# Fitting a helical minibinder to a DUF721 protein

A phenylalanine on a short helix sits at the heart of this binding site, flanked by greasy side chains and several lysines. The target is a DUF721 domain-containing protein from the Parcubacteria group, and the binder is an 81-residue design with two helices.

Target sequence: MFNISNFLEKFKNITPPNKFIKDIFISVVKNTTNILLKKNDLDVRNGTIFISTDPIIKNEIFLQKDEIMKQIVKNLNKYKKTIRDMR

Starting binder: MSIAGYKAYLREINDKIAEAYELLGKHITLLNYVEKDDPDNVEYAEGLKRNIKQLRAIIKMFKALKRQTERMLAAAEAAAQ

Structure prediction before any mutation:
Amino acid sequence: MFNISNFLEKFKNITPPNKFIKDIFISVVKNTTNILLKKNDLDVRNGTIFISTDPIIKNEIFLQKDEIMKQIVKNLNKYKKTIRDMR
Amino acid sequence: MSIAGYKAYLREINDKIAEAYELLGKHITLLNYVEKDDPDNVEYAEGLKRNIKQLRAIIKMFKALKRQTERMLAAAEAAAQ
Repeated sequence: MFNISNFLEKFKNITPPNKFIKDIFISVVKNTTNILLKKNDLDVRNGTIFISTDPIIKNEIFLQKDEIMKQIVKNLNKYKKTIRDMR
Repeated sequence: MSIAGYKAYLREINDKIAEAYELLGKHITLLNYVEKDDPDNVEYAEGLKRNIKQLRAIIKMFKALKRQTERMLAAAEAAAQ
């Protein structure tokens, strides 16, 4: 009986590129707040999405932070690297 | 191996096939995205293509192993009647 337990392990380490993460984040923010961000508004580092916008716009987005993070985690849960925070 | 052993092994094989298809889908989704929206990321795309090829080969191997195990189970059941 062949041991098949470990054949798939190396493929579980796939992570999406930052552009993919930004596109998902932009879509989630649009759906939750109706605010349209651009990729240049975002930087992804060390599991955190940094938002560089007008402070009024940023404040409105952050009122919905918990729902935005919930949807981001849901959309990325099938990948190894996850987003843990937005700032 | 016992009849129960063959049945347990078949359950494991089926679980691995399902897991392999899930991983294949993840890789294909990312490859389609990268080719369309991040085309300069050539090394990443080539890594995805290599992994997709390997996953398809592994799925083929798991399916062959499943068929062999099913034949062995059938033989064991026939011998036990």

Every structure and every effect on binding here is a computational estimate, and none has been measured. Each step changes the incumbent, the best binder so far, and is compared with it. Changes always refer to the binder, and the target's residues are marked as such.

## Step 1: Lys26Gln

Problem: What does Lys26Gln, in the first helix, do to binding?

Solution: It is predicted to boost binding and enters the incumbent. Glutamine keeps the lysine's contacts with target Lys78 and Tyr79, though it loses a hydrogen bond to the Lys78 backbone. Binder Tyr33 also loses one, to the target's Phe20 backbone. Removing a positive charge beside a target lysine may outweigh these losses.

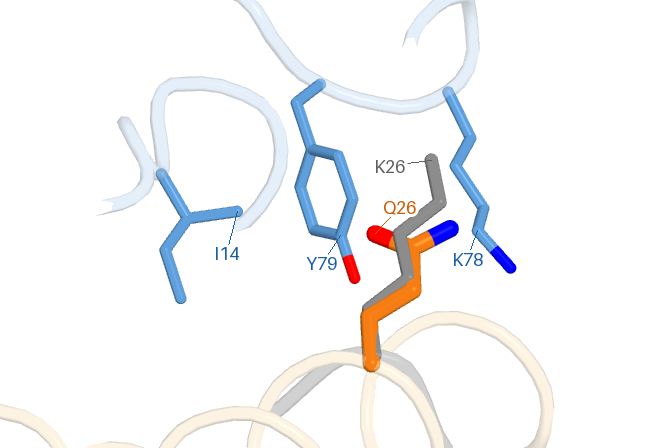
Lys26Gln beside target Ile14, Lys78 and Tyr79, with the old side chain gray, the new one orange and target residues blue. Each close-up shows one of several predicted models, with close polar atoms joined by dashes; the description keeps to bonds found in a majority of the models.

## Step 2: Glu19Asp/Tyr33Val

Problem: How does the first helix take Glu19Asp/Tyr33Val?

Solution: The modelled interaction gets much weaker, and the pair is dropped. Asp19 loses glutamate's salt bridge to target Lys12 and only grazes Leu8. Tyr33 touched and hydrogen-bonded to target Lys19 and Asp23, whereas valine retains only the Phe20 contact. Both replacements seem short of reach, but their effects cannot be separated here.

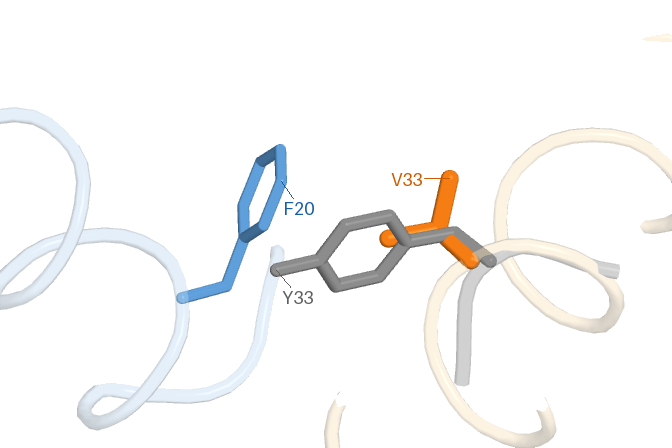
Tyr33Val near target Phe20, with the old binder laid onto the new pose.

## Step 3: Glu70Gln

Problem: Does Glu70Gln, in the second helix, matter?

Solution: It is predicted to be harmless but brings no gain, so the incumbent stays. Neither side chain makes steady contact with the target, which probably explains why the charge matters little.

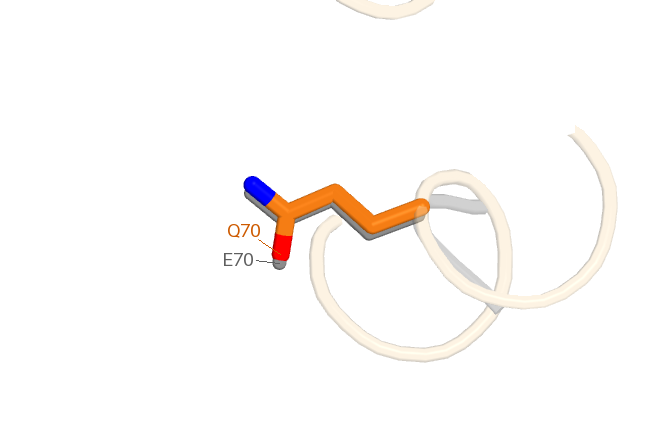
Glu70Gln, with no target residue close enough to draw.

## Step 4: Ala20Gly

Problem: What follows from Ala20Gly in the first helix?

Solution: The change is predicted to be tolerated, without displacing the incumbent. Alanine's methyl group rests against target Leu8, which glycine hardly reaches, and binder Glu19 now lies near the like-charged target Glu9. The methyl contact appears dispensable.

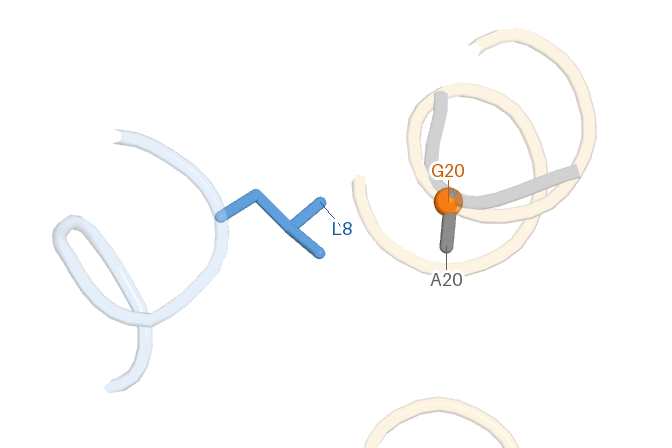
Ala20Gly beside target Leu8.

## Step 5: Glu19Met/Tyr44Glu

Problem: How does Glu19Met/Tyr44Glu, one change in each helix, fare?

Solution: It is predicted to diminish binding and is set aside. Met19 touches target Leu8 and Lys12 but cannot form the salt bridge. Tyr44 lay against target Pro17 and hydrogen-bonded to the Thr15 backbone, while glutamate only brushes both. Aromatic rings pair well with proline, so losing this one is a plausible cost, though it is not tested alone.

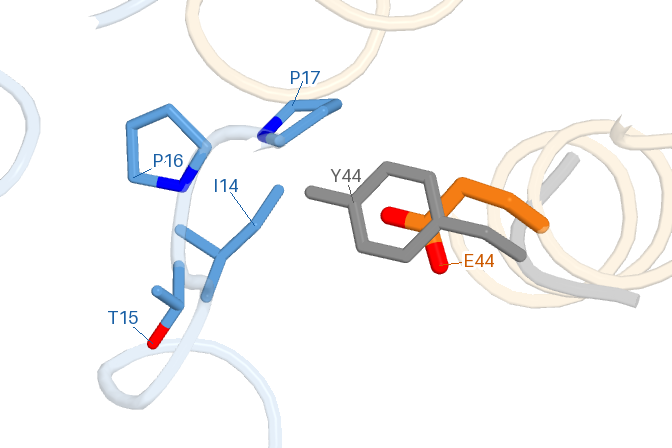
Tyr44Glu beside target Ile14, Thr15, Pro16 and Pro17.

## Step 6: Asn51Asp/Gln54Glu

Problem: What do the two acids of Asn51Asp/Gln54Glu bring to the second helix?

Solution: Predicted binding is about the same, and the incumbent stands. Both positions still touch target Phe11, and the hydrogen bond from position 54 to target Lys10 becomes a salt bridge. An exposed charge pair competes with water and may offer little extra.

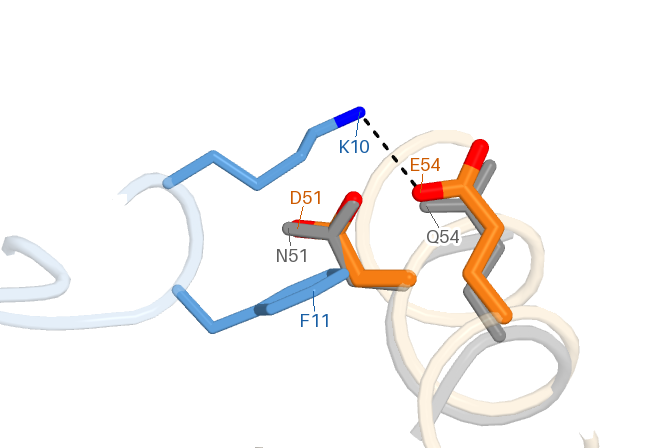
Asn51Asp and Gln54Glu near target Lys10 and Phe11.

## Step 7: Leu23Glu

Problem: What happens with Leu23Glu, midway along the first helix?

Solution: It is predicted to be harmful, so leucine stays. Leu23 spans target Leu8, Phe11 and Lys12. Glutamate loses Leu8 and forms no salt bridge with Lys12, which suggests that this spot favors a nonpolar side chain.

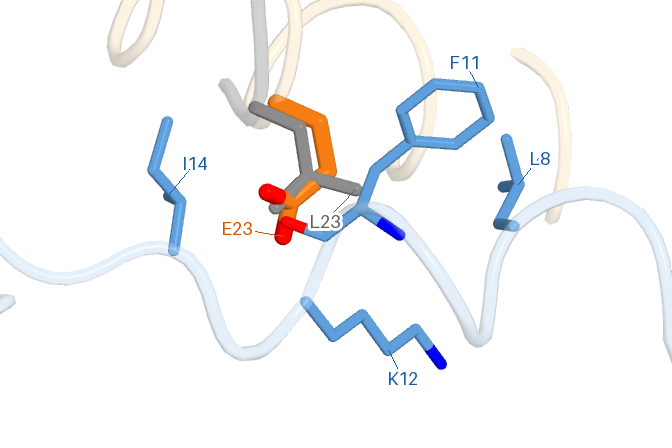
Leu23Glu among target Leu8, Phe11, Lys12 and Ile14.

## Step 8: Glu22Asp/Asn51Asp

Problem: How does Glu22Asp/Asn51Asp, with an aspartate in each helix, compare?

Solution: The modelled interaction gets stronger, and both changes join the incumbent. Glu22 had no steady partner, but Asp22 forms a salt bridge with target Lys78, and binder Gln26 gains a backbone hydrogen bond to target Tyr79. Position 51 touches target Phe11 as before. The new bridge is a likely contributor, although neither change is isolated.

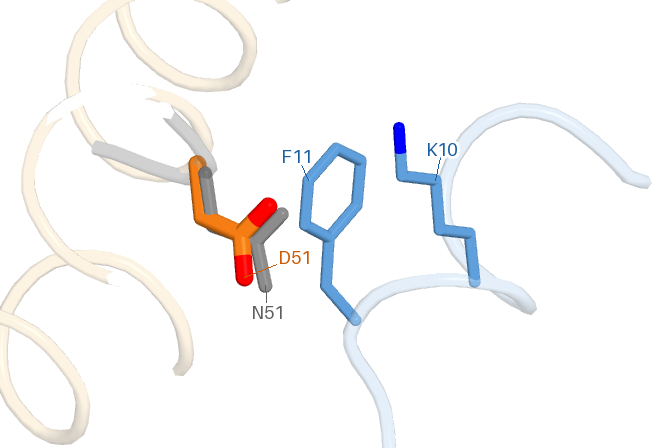
Asn51Asp near target Lys10 and Phe11.

## Step 9: Ala18Val/Met72Glu

Problem: Does Ala18Val/Met72Glu, spread over both helices, shift anything?

Solution: Predicted binding hardly moves, and neither change is kept. Both positions lack steady target contacts before and after, so the added bulk and charge presumably go unnoticed.

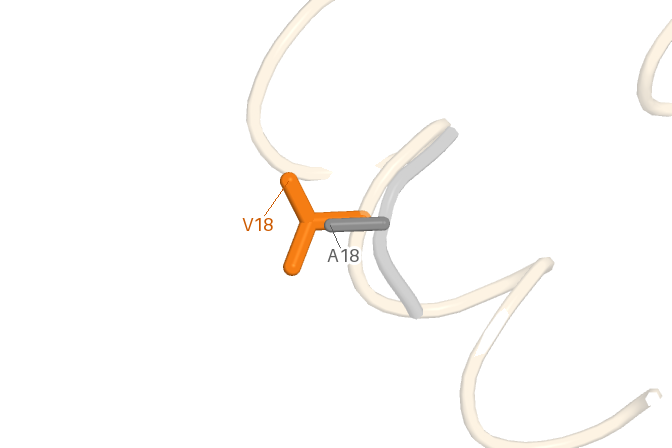
Ala18Val, with no target residue close enough to draw.

## Step 10: Glu70Gln

Problem: How does Glu70Gln behave in the current incumbent?

Solution: It is level by the score and is not adopted. Position 70 still has no steady target partner. Binder Tyr33 regains a hydrogen bond to the target's Lys19 backbone, with no evident benefit.

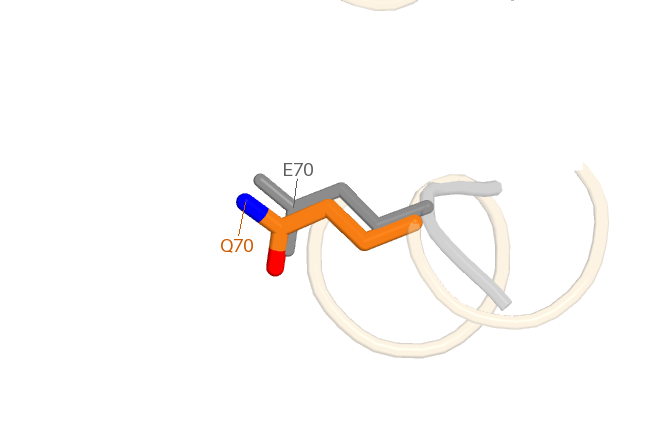
Glu70Gln, with no target residue near enough to show.

## Step 11: Ala20Gly/Tyr33Phe

Problem: What does Ala20Gly/Tyr33Phe do in the first helix?

Solution: The pair is predicted to be advantageous and is carried forward. Gly20 again nearly loses target Leu8. Phe33 gives up tyrosine's hydrogen bonds to target Asp23 and the Phe20 backbone, but keeps touching Pro17 and Phe20 and adds Lys19. Binder Ile58 and Met61 also pick up target Phe7 and Phe2, respectively. Since Ala20Gly alone was neutral in an earlier incumbent, the nonpolar ring is the likelier cause.

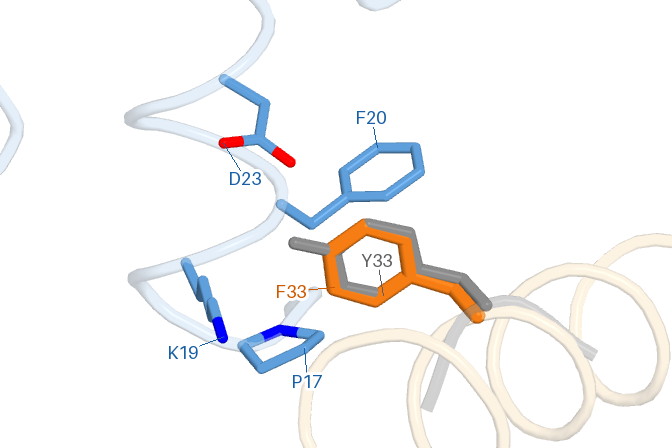
Tyr33Phe among target Pro17, Lys19, Phe20 and Asp23.

## Step 12: Glu12Asn/Lys16Met

Problem: What is the effect of Glu12Asn/Lys16Met, early in the first helix?

Solution: It is predicted to be severely damaging and is discarded. Asn12 loses glutamate's contact with target Ile4. Lys16 touched target Ile4 and Ser5 and hydrogen-bonded to the Ser5 backbone, while methionine meets Leu8 and Phe11 instead. Together, the changes seem to loosen the hold on the target's N-terminal segment.

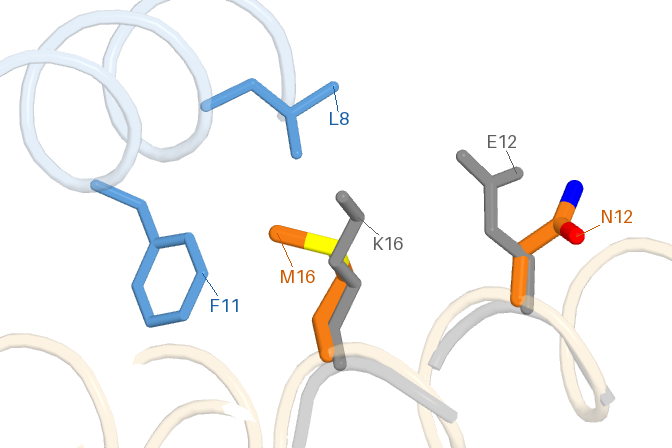
Glu12Asn and Lys16Met with target Leu8 and Phe11, the old binder laid onto the new pose.

## Step 13: Gln26Asn

Problem: Does the one-carbon shortening of Gln26Asn make a difference?

Solution: The variant is inferior by the score, so glutamine remains. Asparagine still touches target Lys78 but loses Tyr79, including the backbone hydrogen bond. Binder Asp22 also loses its bridge to Lys78. Length appears to matter here, as well as charge.

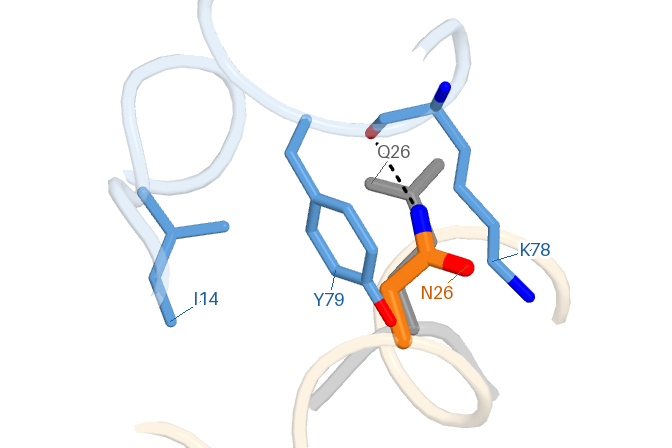
Gln26Asn beside target Ile14, Lys78 and Tyr79.

## Step 14: Phe33Ile

Problem: How does Phe33Ile, from ring to branched chain, turn out?

Solution: It is predicted to diminish binding sharply and is rejected. Isoleucine keeps target Phe20 but loses Pro17 and Lys19, and binder Leu30 slips off Phe20. This echoes the valine of step 2 and suggests that greasiness cannot replace the reach and flat face of a ring.

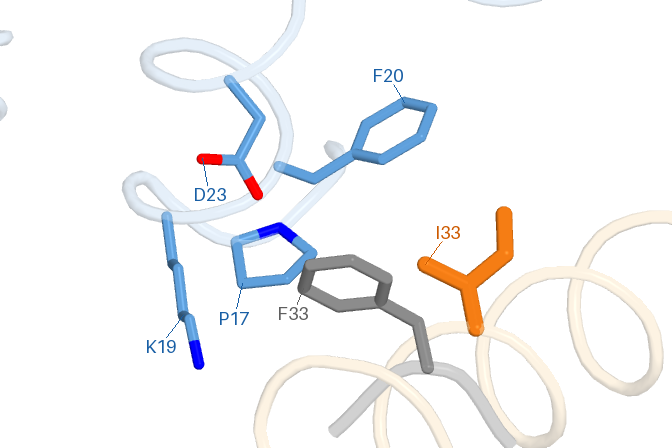
Phe33Ile among target Pro17, Lys19, Phe20 and Asp23.

## Step 15: Leu23Thr/Asp51Phe

Problem: What comes of Leu23Thr/Asp51Phe, across the two helices?

Solution: The modelled interaction gets weaker, leaving the incumbent in place. Thr23 keeps target Phe11 but loses Leu8 and Lys12. Phe51 touches target Phe11, as aspartate did, and finds no new partner. The smaller, more polar residue at 23 is the likelier cost, in line with step 7.

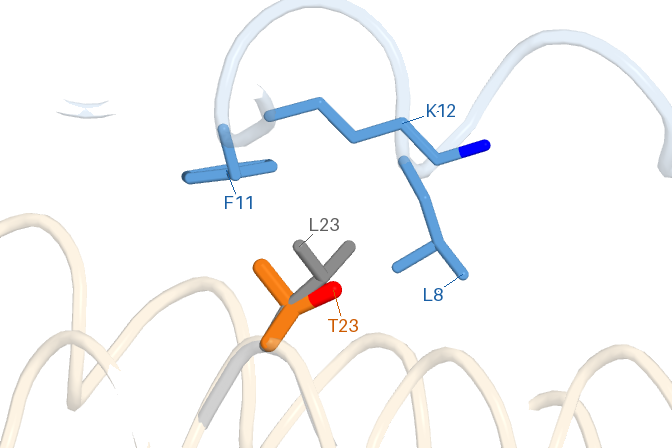
Leu23Thr near target Leu8, Phe11 and Lys12.

## Step 16: Lys16Trp/Gln26Tyr

Problem: How do the two aromatics of Lys16Trp/Gln26Tyr sit on the first helix?

Solution: They are predicted to be harmful together and are not retained. Trp16 adds target Asn3 to Ile4 and Ser5 but loses the backbone hydrogen bond, while binder Glu12 and Ile13 lose Ile4. Tyr26 leaves target Lys78 and Tyr79 for Ile14. Either ring may be too bulky for the original arrangement.

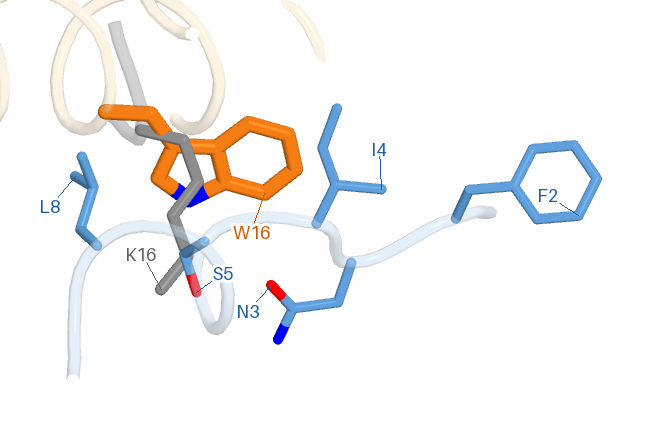
Lys16Trp near target Phe2, Asn3, Ile4, Ser5 and Leu8.

## Step 17: Tyr6Val/His27Tyr

Problem: Where does Tyr6Val/His27Tyr, both in the first helix, leave the design?

Solution: The pair is predicted to be tolerated, and the incumbent holds. Val6 loses tyrosine's contact with target Met1. Tyr27 keeps histidine's contacts with target Phe11 and Ile14 and adds a hydrogen bond to the Phe11 backbone. The two effects may cancel, or both may be small.

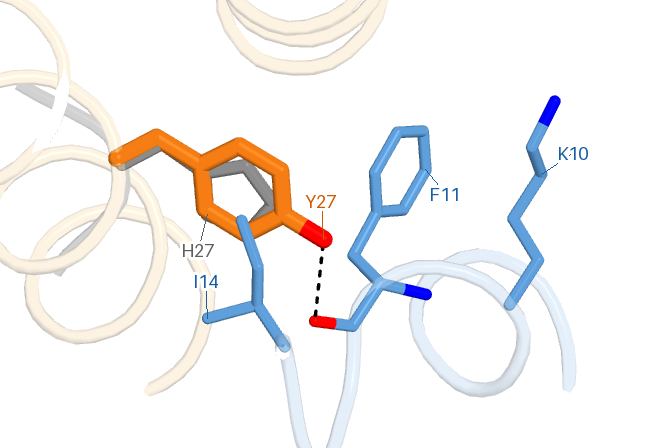
His27Tyr beside target Lys10, Phe11 and Ile14.

## Step 18: Glu19Pro

Problem: What does Glu19Pro do within the first helix?

Solution: It makes little predicted difference and is not kept. Proline loses the salt bridge to target Lys12 and scarcely meets Leu8. The bridge thus seems dispensable, pointing to positions 33 and 44 as the likelier costs in steps 2 and 5. Proline usually strains a helix, so this tolerance deserves caution.

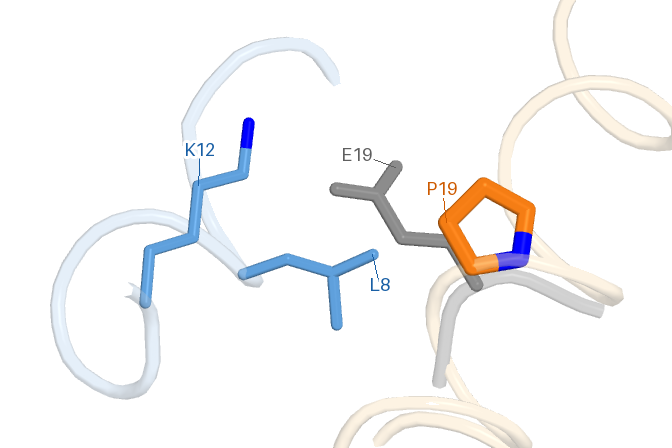
Glu19Pro near target Leu8 and Lys12.

## Step 19: Leu48Phe

Problem: How does Leu48Phe, in the second helix, fare?

Solution: It is far inferior by the score, and leucine stays. The ring meets target Ile14, which leucine only skimmed, but binder Asp22 loses its close fit with target Lys78 and binder Ile58 loses target Phe7. Crowding may shift the helices, though the contacts do not explain so large a drop.

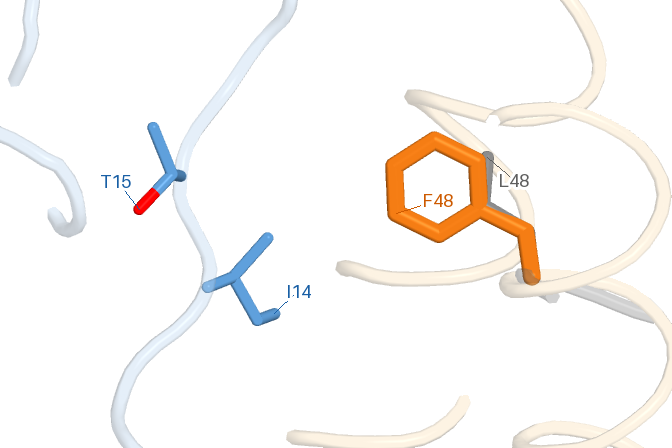
Leu48Phe beside target Ile14 and Thr15.

## The resulting design

The best design is the incumbent from step 11, carrying Ala20Gly/Glu22Asp/Lys26Gln/Tyr33Phe/Asn51Asp. It is predicted to bind far better than the start, and its interface is modelled with confidence.

Final binder: MSIAGYKAYLREINDKIAEGYDLLGQHITLLNFVEKDDPDNVEYAEGLKRDIKQLRAIIKMFKALKRQTERMLAAAEAAAQ

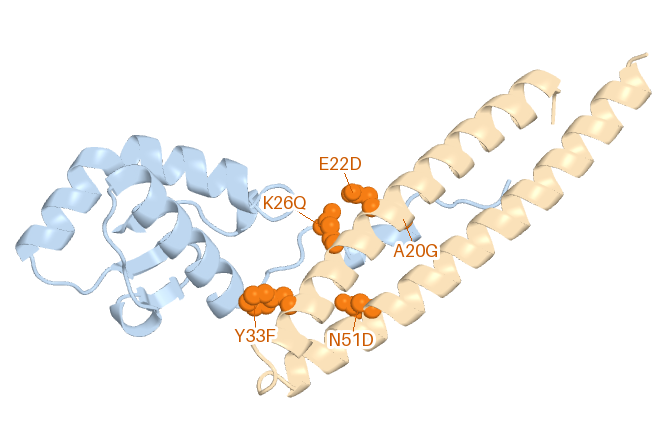
The whole final complex, with the target pale blue, the binder pale orange and side chains that differ from the start as orange spheres.

## What this target wants

The predictions favor a largely nonpolar core. Binder Leu23, His27, Leu55, Ile58 and Phe62 cover target Phe7, Leu8 and Phe11, while Leu30 reaches Ile14, Pro16, Phe20 and Tyr79. Of these, position 23 is the most directly tested, and it prefers leucine to polar replacements.

Around target Pro17 and Phe20, they favor an aromatic ring at binder position 33, apparently best as phenylalanine, and probably Tyr44 too. Target Lys78 and Tyr79 suit glutamine at binder 26 and likely aspartate at 22. Binder Glu12 and Lys16 are best preserved together against target Ile4 and Ser5.

The models argue against short branched side chains at 33, lysine or asparagine at 26, and phenylalanine at 48. Binder positions 18, 70 and 72 appear to offer little, and the salt bridges to target Lys10 and Lys12 seem optional.